# Designing a minibinder for a bacterial TROVE domain-containing protein

Target sequence: MLNAYGFEGPVWDAAKKQATNALVEVARRRGRIAYSELVAQITALSLEPHDPRLFHLLGEISSEEDAAGRGMLTAIVVHKFGDMQPGPGFFELAKSRGRNTKDMLACWIAEFNKVHDYWANKRAGT

Starting binder: SQEEYERQVEEFKKMTPEEQERRIEQLFEENRKDPKSKVLQRLIMLFMKAADDQQFNRGGRKYARQ

Folding the sequences together gives this model.
Amino acid sequence: MLNAYGFEGPVWDAAKKQATNALVEVARRRGRIAYSELVAQITALSLEPHDPRLFHLLGEISSEEDAAGRGMLTAIVVHKFGDMQPGPGFFELAKSRGRNTKDMLACWIAEFNKVHDYWANKRAGT
Amino acid sequence: SQEEYERQVEEFKKMTPEEQERRIEQLFEENRKDPKSKVLQRLIMLFMKAADDQQFNRGGRKYARQ
């Protein structure tokens, strides 16, 4: 059975794990990553950087991480050759999860810091 | 001030990539102490953009989205 995005569930889960692992490694070094750089780390699926299905994958990751208290992990995925911020889907999700998005830049920077602070302080093997 | 932003960006562009990343991290550390500062928010954005634009021009990054 294909999921709602046209992928078999195990393939979707594998892609989500690949993306999460890549993002965690970036967060541990307090880094940032372009959408194009992130999709290069996802080999279980063939996704383009602007694919709406990538947006849904990232939304699931950030929702799960935020629910676990680790912050919206995908705050560190940015348009490097644009405005250096996540796409509008990140802010829609942030609003739905209770963040104040009236000042979008402040919202994003706060989440960016939260993600970095969590993972950079966890370098001892987690 | 707009003139100070431009001057700071030009000095930042002269740094090595390693120095640039260290400077950006310092700005985020300062932002944690003063999260409402619009000056810090603006500098963070300007420096991140300048660094990534320069990396694209220097390294010919094939994965960069236009």

All structures and outcomes here are computed rather than measured, and real binding may differ.

## Design 1: F28S/R32Q

Is predicted binding worse or better with the binder mutations F28S/R32Q than in the starting design, our first baseline?

Result: Far worse. In the binder's second helix, F28 rests against target I109, F112 and N113, while R32 forms a salt bridge with target D117. The variant cannot be placed reliably. Losing the aromatic ring, the positive charge or both could be responsible.

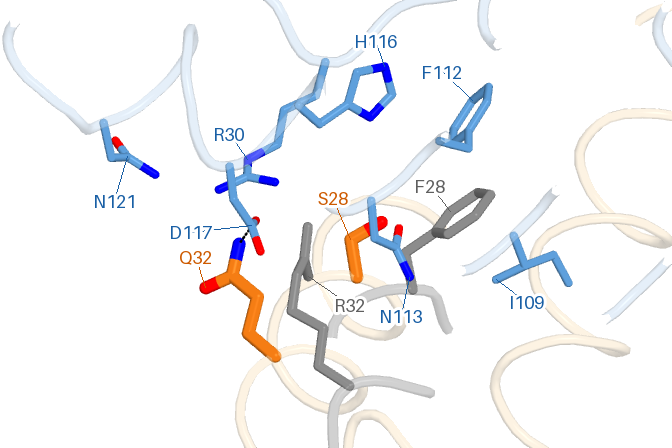
F28S/R32Q near target I109, F112, N113 and D117, with old side chains gray, new ones orange and target residues blue. Only one of the repeated predictions is pictured each time, with dashes for its possible hydrogen bonds; some don't hold up in repeat predictions, and the text doesn't count them.

## Design 2: A64I

Should A64I bind better or worse than the baseline?

Result: Worse; predicted binding drops. A64, in the binder's tail, only grazes target S36, yet with isoleucine the binding position becomes uncertain. So marginal a contact does not explain the drop.

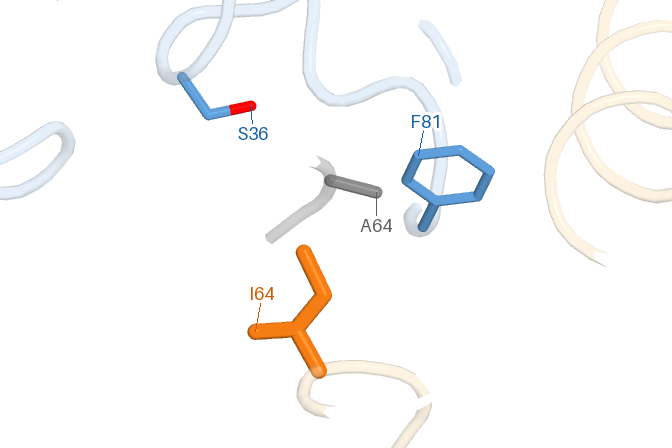
A64I, overlaid on the earlier pose, near target S36 and F81.

## Design 3: D53E

Does D53E retain, exceed or fall short of the baseline's predicted binding?

Result: It roughly retains it. D53, in the binder's third helix, brushes target K80 and F81, and the longer glutamate finds no consistent partner. The position seems peripheral, and the baseline stays.

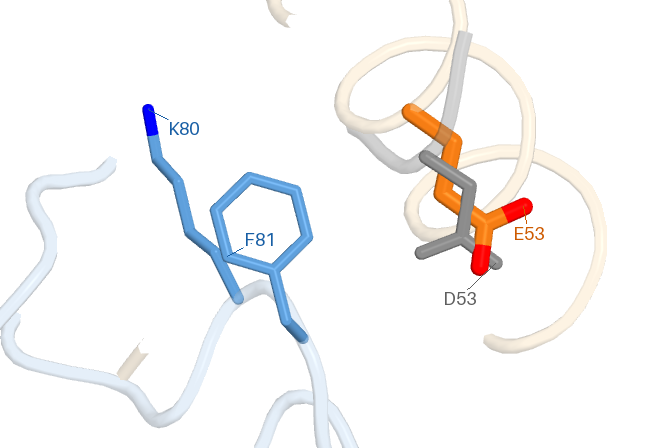
D53E beside target K80 and F81.

## Design 4: D52Y

Is complex formation predicted to be favoured or disfavoured by D52Y?

Result: Strongly disfavoured. D52, also in the binder's third helix, pairs with the positive charge of target R32 and lies against K80 and M84. Tyrosine leaves no dependable model of the complex, suggesting that a small, acidic side chain suits this site better than a bulky ring.

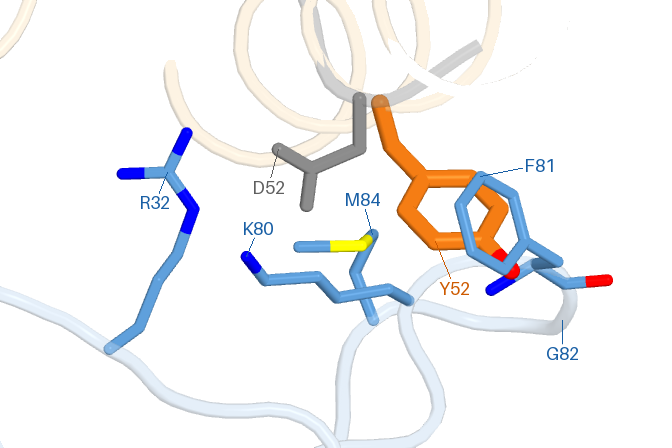
D52Y, overlaid on the earlier pose, among target R32, K80, F81 and M84.

## Design 5: E25M/R32K

Does E25M/R32K enhance predicted binding?

Result: Yes, greatly, and it becomes the baseline. In the binder's second helix, M25 still packs against target R30 but gives up glutamate's salt bridge to it. K32 keeps the salt bridge to target D117 and the contact with N113, and remains near the like-charged R30. Elsewhere, binder N31 loses its hydrogen bond to target N113, and binder Q41 leaves target A106.

Methionine may suit the hydrocarbon stem of the target's arginine, but these contacts do not explain so large a gain, and neither mutation can take the credit alone.

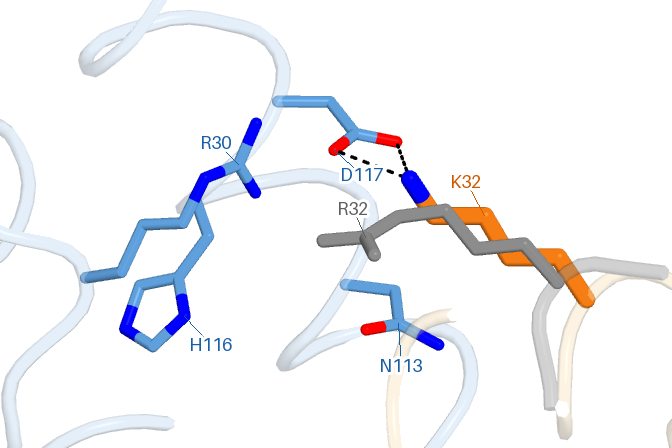
R32K near target R30, N113 and D117.

## Design 6: N31Y/Q41E

Is modelled binding worse or better with N31Y/Q41E?

Result: Far worse. Binder N31, in the second helix, touches target I109, and Q41, in the third, touches L105 and I109. The variant has no trustworthy placement. Tyrosine may crowd the site, or glutamate may bring an unwelcome charge near these hydrophobic residues and the target's acidic D103.

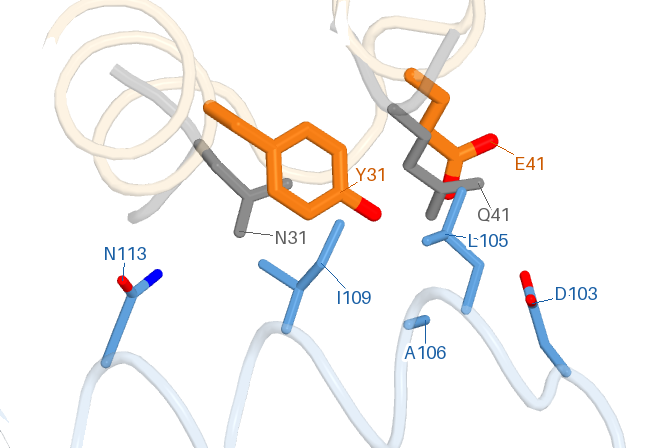
N31Y/Q41E near target D103, L105, I109 and N113.

## Design 7: E21D/M48G

Would you expect E21D/M48G to bind better or worse than the baseline?

Result: Far worse, by prediction. E21, in the binder's second helix, forms a salt bridge with target R32. M48, in the third, nestles against target R32, M84 and W108. How the variant docks is unclear. Aspartate shortens the acid's reach, while glycine removes a hydrophobic side chain and tends to weaken helices, so either could hurt.

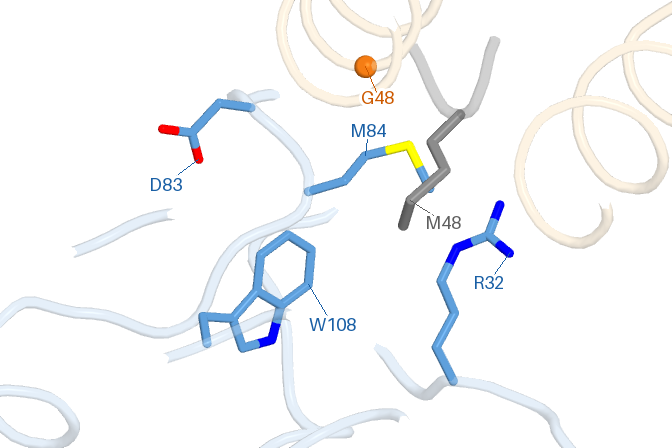
M48G beside target R32, M84 and W108.

## Design 8: K38Y/D52L

Does K38Y/D52L retain, exceed or fall short of the baseline's computed binding?

Result: It falls far short. K38, in the binder's third helix, forms a salt bridge with target D103. In this baseline, binder D52 contacts target K80, F81 and M84 and hydrogen-bonds to the F81 backbone. Tyrosine cannot form that salt bridge, nor leucine that hydrogen bond, which may be why no convincing complex emerges. Their separate costs are unknown.

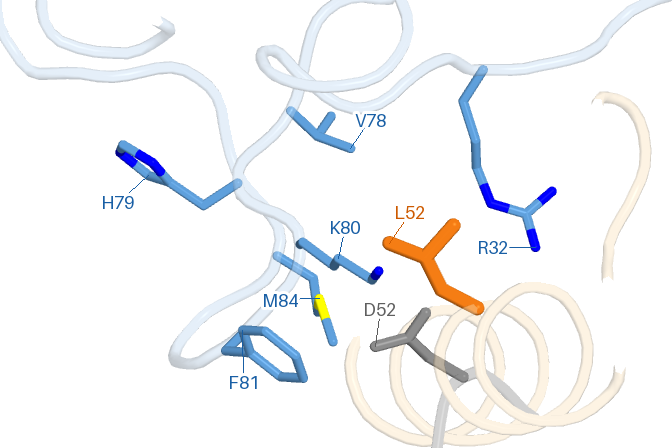
D52L among target R32, K80, F81 and M84.

## Design 9: Q41I/M48W

Does the prediction favour or disfavour complex formation with Q41I/M48W?

Result: It strongly disfavours it, leaving the binder's position unresolved. Isoleucine might seem a match for target L105 and I109, but it is stiffer than binder Q41 and lacks its polar tip. Tryptophan may be too large for the spot binder M48 fills beside target M84 and W108. Either could be at fault.

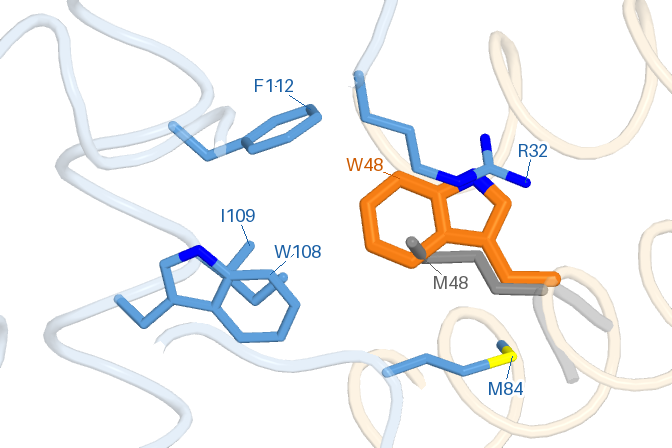
M48W near target R32, M84 and W108.

## Design 10: A64I

Does A64I enhance predicted binding now that the baseline carries E25M/R32K?

Result: No, it is about the same, and the baseline stays. Neither alanine nor isoleucine at this tail position holds a lasting contact with the target. The same mutation did worse on the starting design, so its effect appears to depend on the rest of the binder.

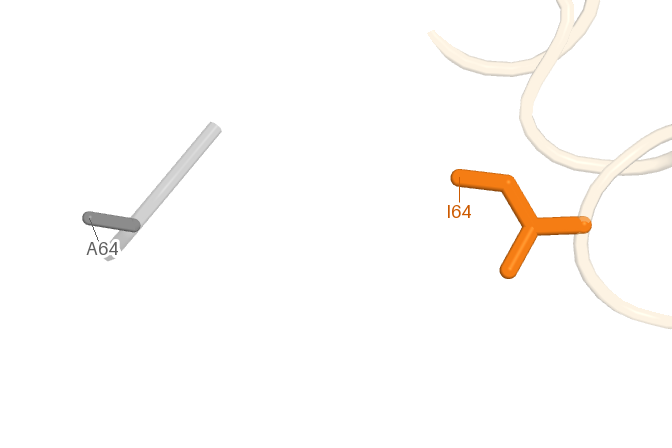
A64I with the old binder overlaid on the new pose, and no target residue close enough to be drawn.

## Design 11: F28G/F56L

Is predicted binding worse or better with F28G/F56L?

Result: Far worse. Binder F28 covers target I109, F112 and N113, and its backbone hydrogen-bonds to N113. F56, in the binder's third helix, leans on target F81. Without the two rings, the binder has no well-defined place on the target. Lost hydrophobic packing is a likely cause, though the share of each mutation is unclear.

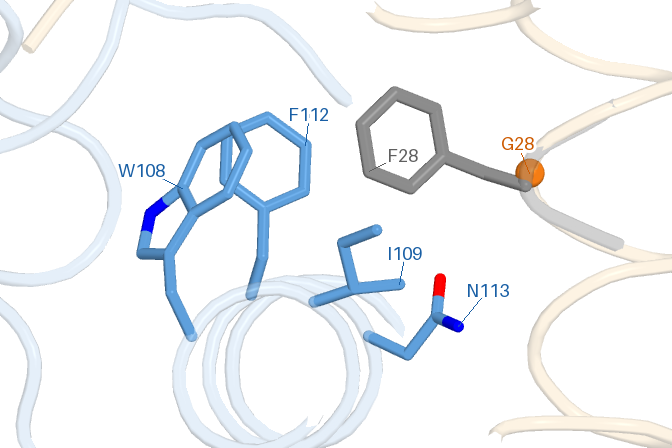
F28G, overlaid on the earlier pose, near target W108, I109, F112 and N113.

## Design 12: E21Y/M48F

If you ordered E21Y/M48F, should you expect better or worse binding than the baseline's?

Result: Worse; predicted binding drops sharply, and the docking is uncertain. Tyrosine removes the charge that binder E21 offers target R32. Phenylalanine keeps binder position 48 hydrophobic, but its rigid ring may fit poorly against target M84 and W108. This pairing cannot tell us which matters more.

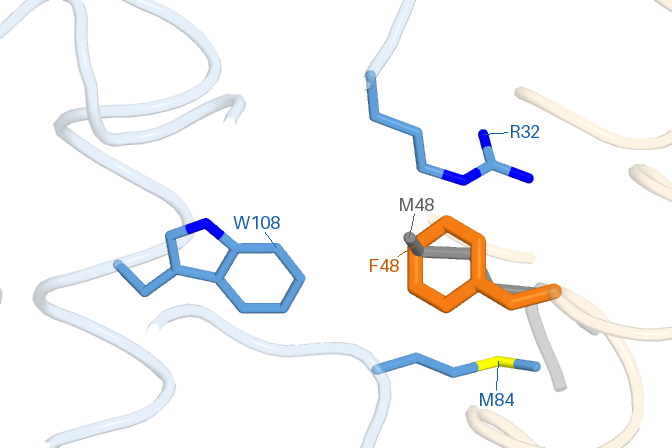
M48F beside target R32, M84 and W108.

## Design 13: M48L

Does M48L retain, exceed or fall short of the baseline's modelled binding?

Result: It exceeds it and becomes the baseline. Binder L48 meets the same target residues as methionine did: R32, M84 and W108. The contacts alone therefore do not explain the gain. Leucine is similar in size, less flexible and well suited to helices, so it may fill the space more snugly.

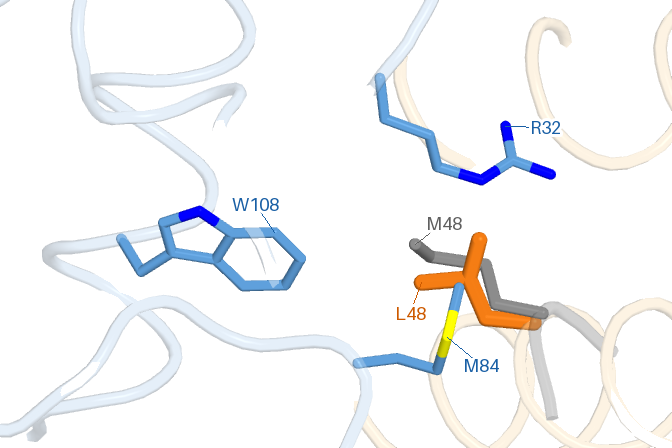
M48L against target R32, M84 and W108.

## Design 14: I24V/N31Y

Is complex formation expected to be favoured or disfavoured by I24V/N31Y?

Result: Strongly disfavoured, with no reliable arrangement of the two chains. I24, in the binder's second helix, only skims target R32, while binder N31 sits against target I109. Both designs containing N31Y fare badly, which hints at crowding by tyrosine. However, each carries a second mutation, and valine could disturb the binder's own packing.

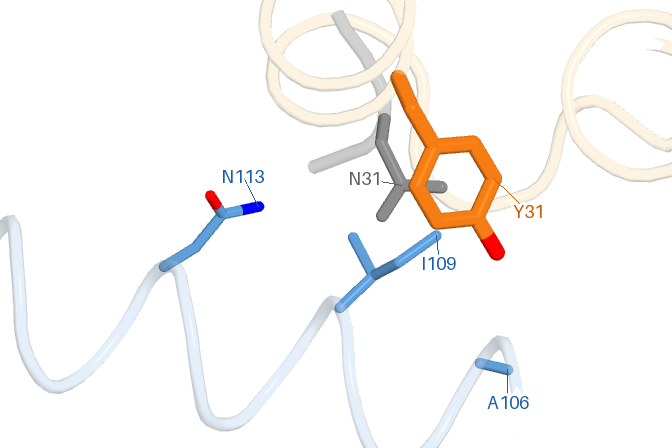
N31Y near target A106, I109 and N113.

## Design 15: N31T

Does N31T enhance computed binding?

Result: No, it reduces it. Binder T31 keeps the contact with target I109 and adds a hydrogen bond to N113, and binder F28 gains contact with target W108. In the binder's third helix, however, I44 loses target I109, and M45 loses target M84 and W108. The branched threonine may shift how the helices sit, costing more in packing than the hydrogen bond repays.

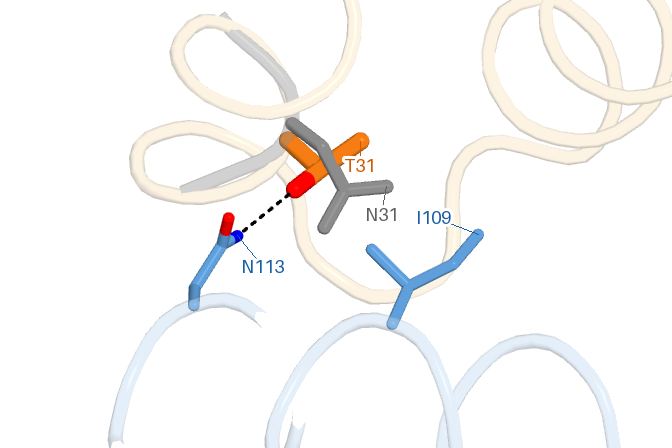
N31T beside target I109 and N113.

## Design 16: F28N

Is predicted binding worse or better with F28N?

Result: Far worse, and the complex cannot be modelled with confidence. Asparagine is small and polar, a poor substitute for the binder's ring against target I109, F112 and N113. This mutation stands alone, so it points directly to the importance of F28, in line with the serine and glycine designs.

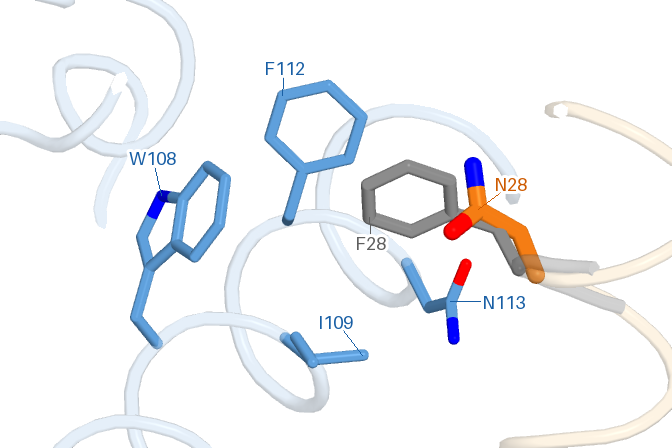
F28N, overlaid on the earlier pose, near target W108, I109, F112 and N113.

## What the target wants from a binder

The best design is Design 13, carrying E25M/R32K/M48L. Its interface is confidently modelled, and its predicted binding is far better than the starting design's.

Final binder: SQEEYERQVEEFKKMTPEEQERRIMQLFEENKKDPKSKVLQRLIMLFLKAADDQQFNRGGRKYARQ

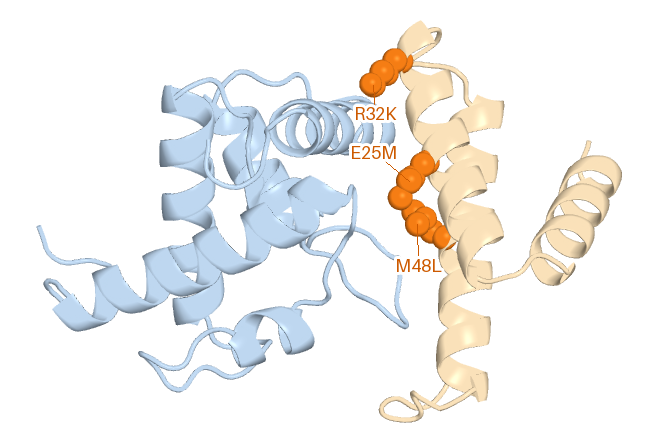
The final complex, with the target pale blue, the binder pale orange and the side chains of E25M/R32K/M48L as orange spheres.

The predictions favour a hydrophobic centre built from the binder's second and third helices. Keep the aromatic F28 against target I109 and F112, and a medium-sized aliphatic residue, preferably leucine, at binder position 48 against target M84 and W108. Binder I44 and M45 extend this packing, and F56 meets target F81, though none of these is tested alone.

Around that centre, the predictions favour matching polar groups. Keep the small, acidic binder D52 by the backbone of target F81, and retain binder M25 and K32 together, facing target R30 and D117 respectively. The modelled interface also pairs binder E21 with target R32, and binder K38 and Q41 with target D103; these positions change only in combination, so their individual value is less certain.

In the binder, the predictions argue against small or polar residues at 28 and tyrosine at 52, and more tentatively against glycine or aromatic rings at 48. Asparagine is preferred at 31, where even an added hydrogen bond comes with lost packing nearby. The mutations tried at the peripheral positions 53 and 64 bring no predicted gain.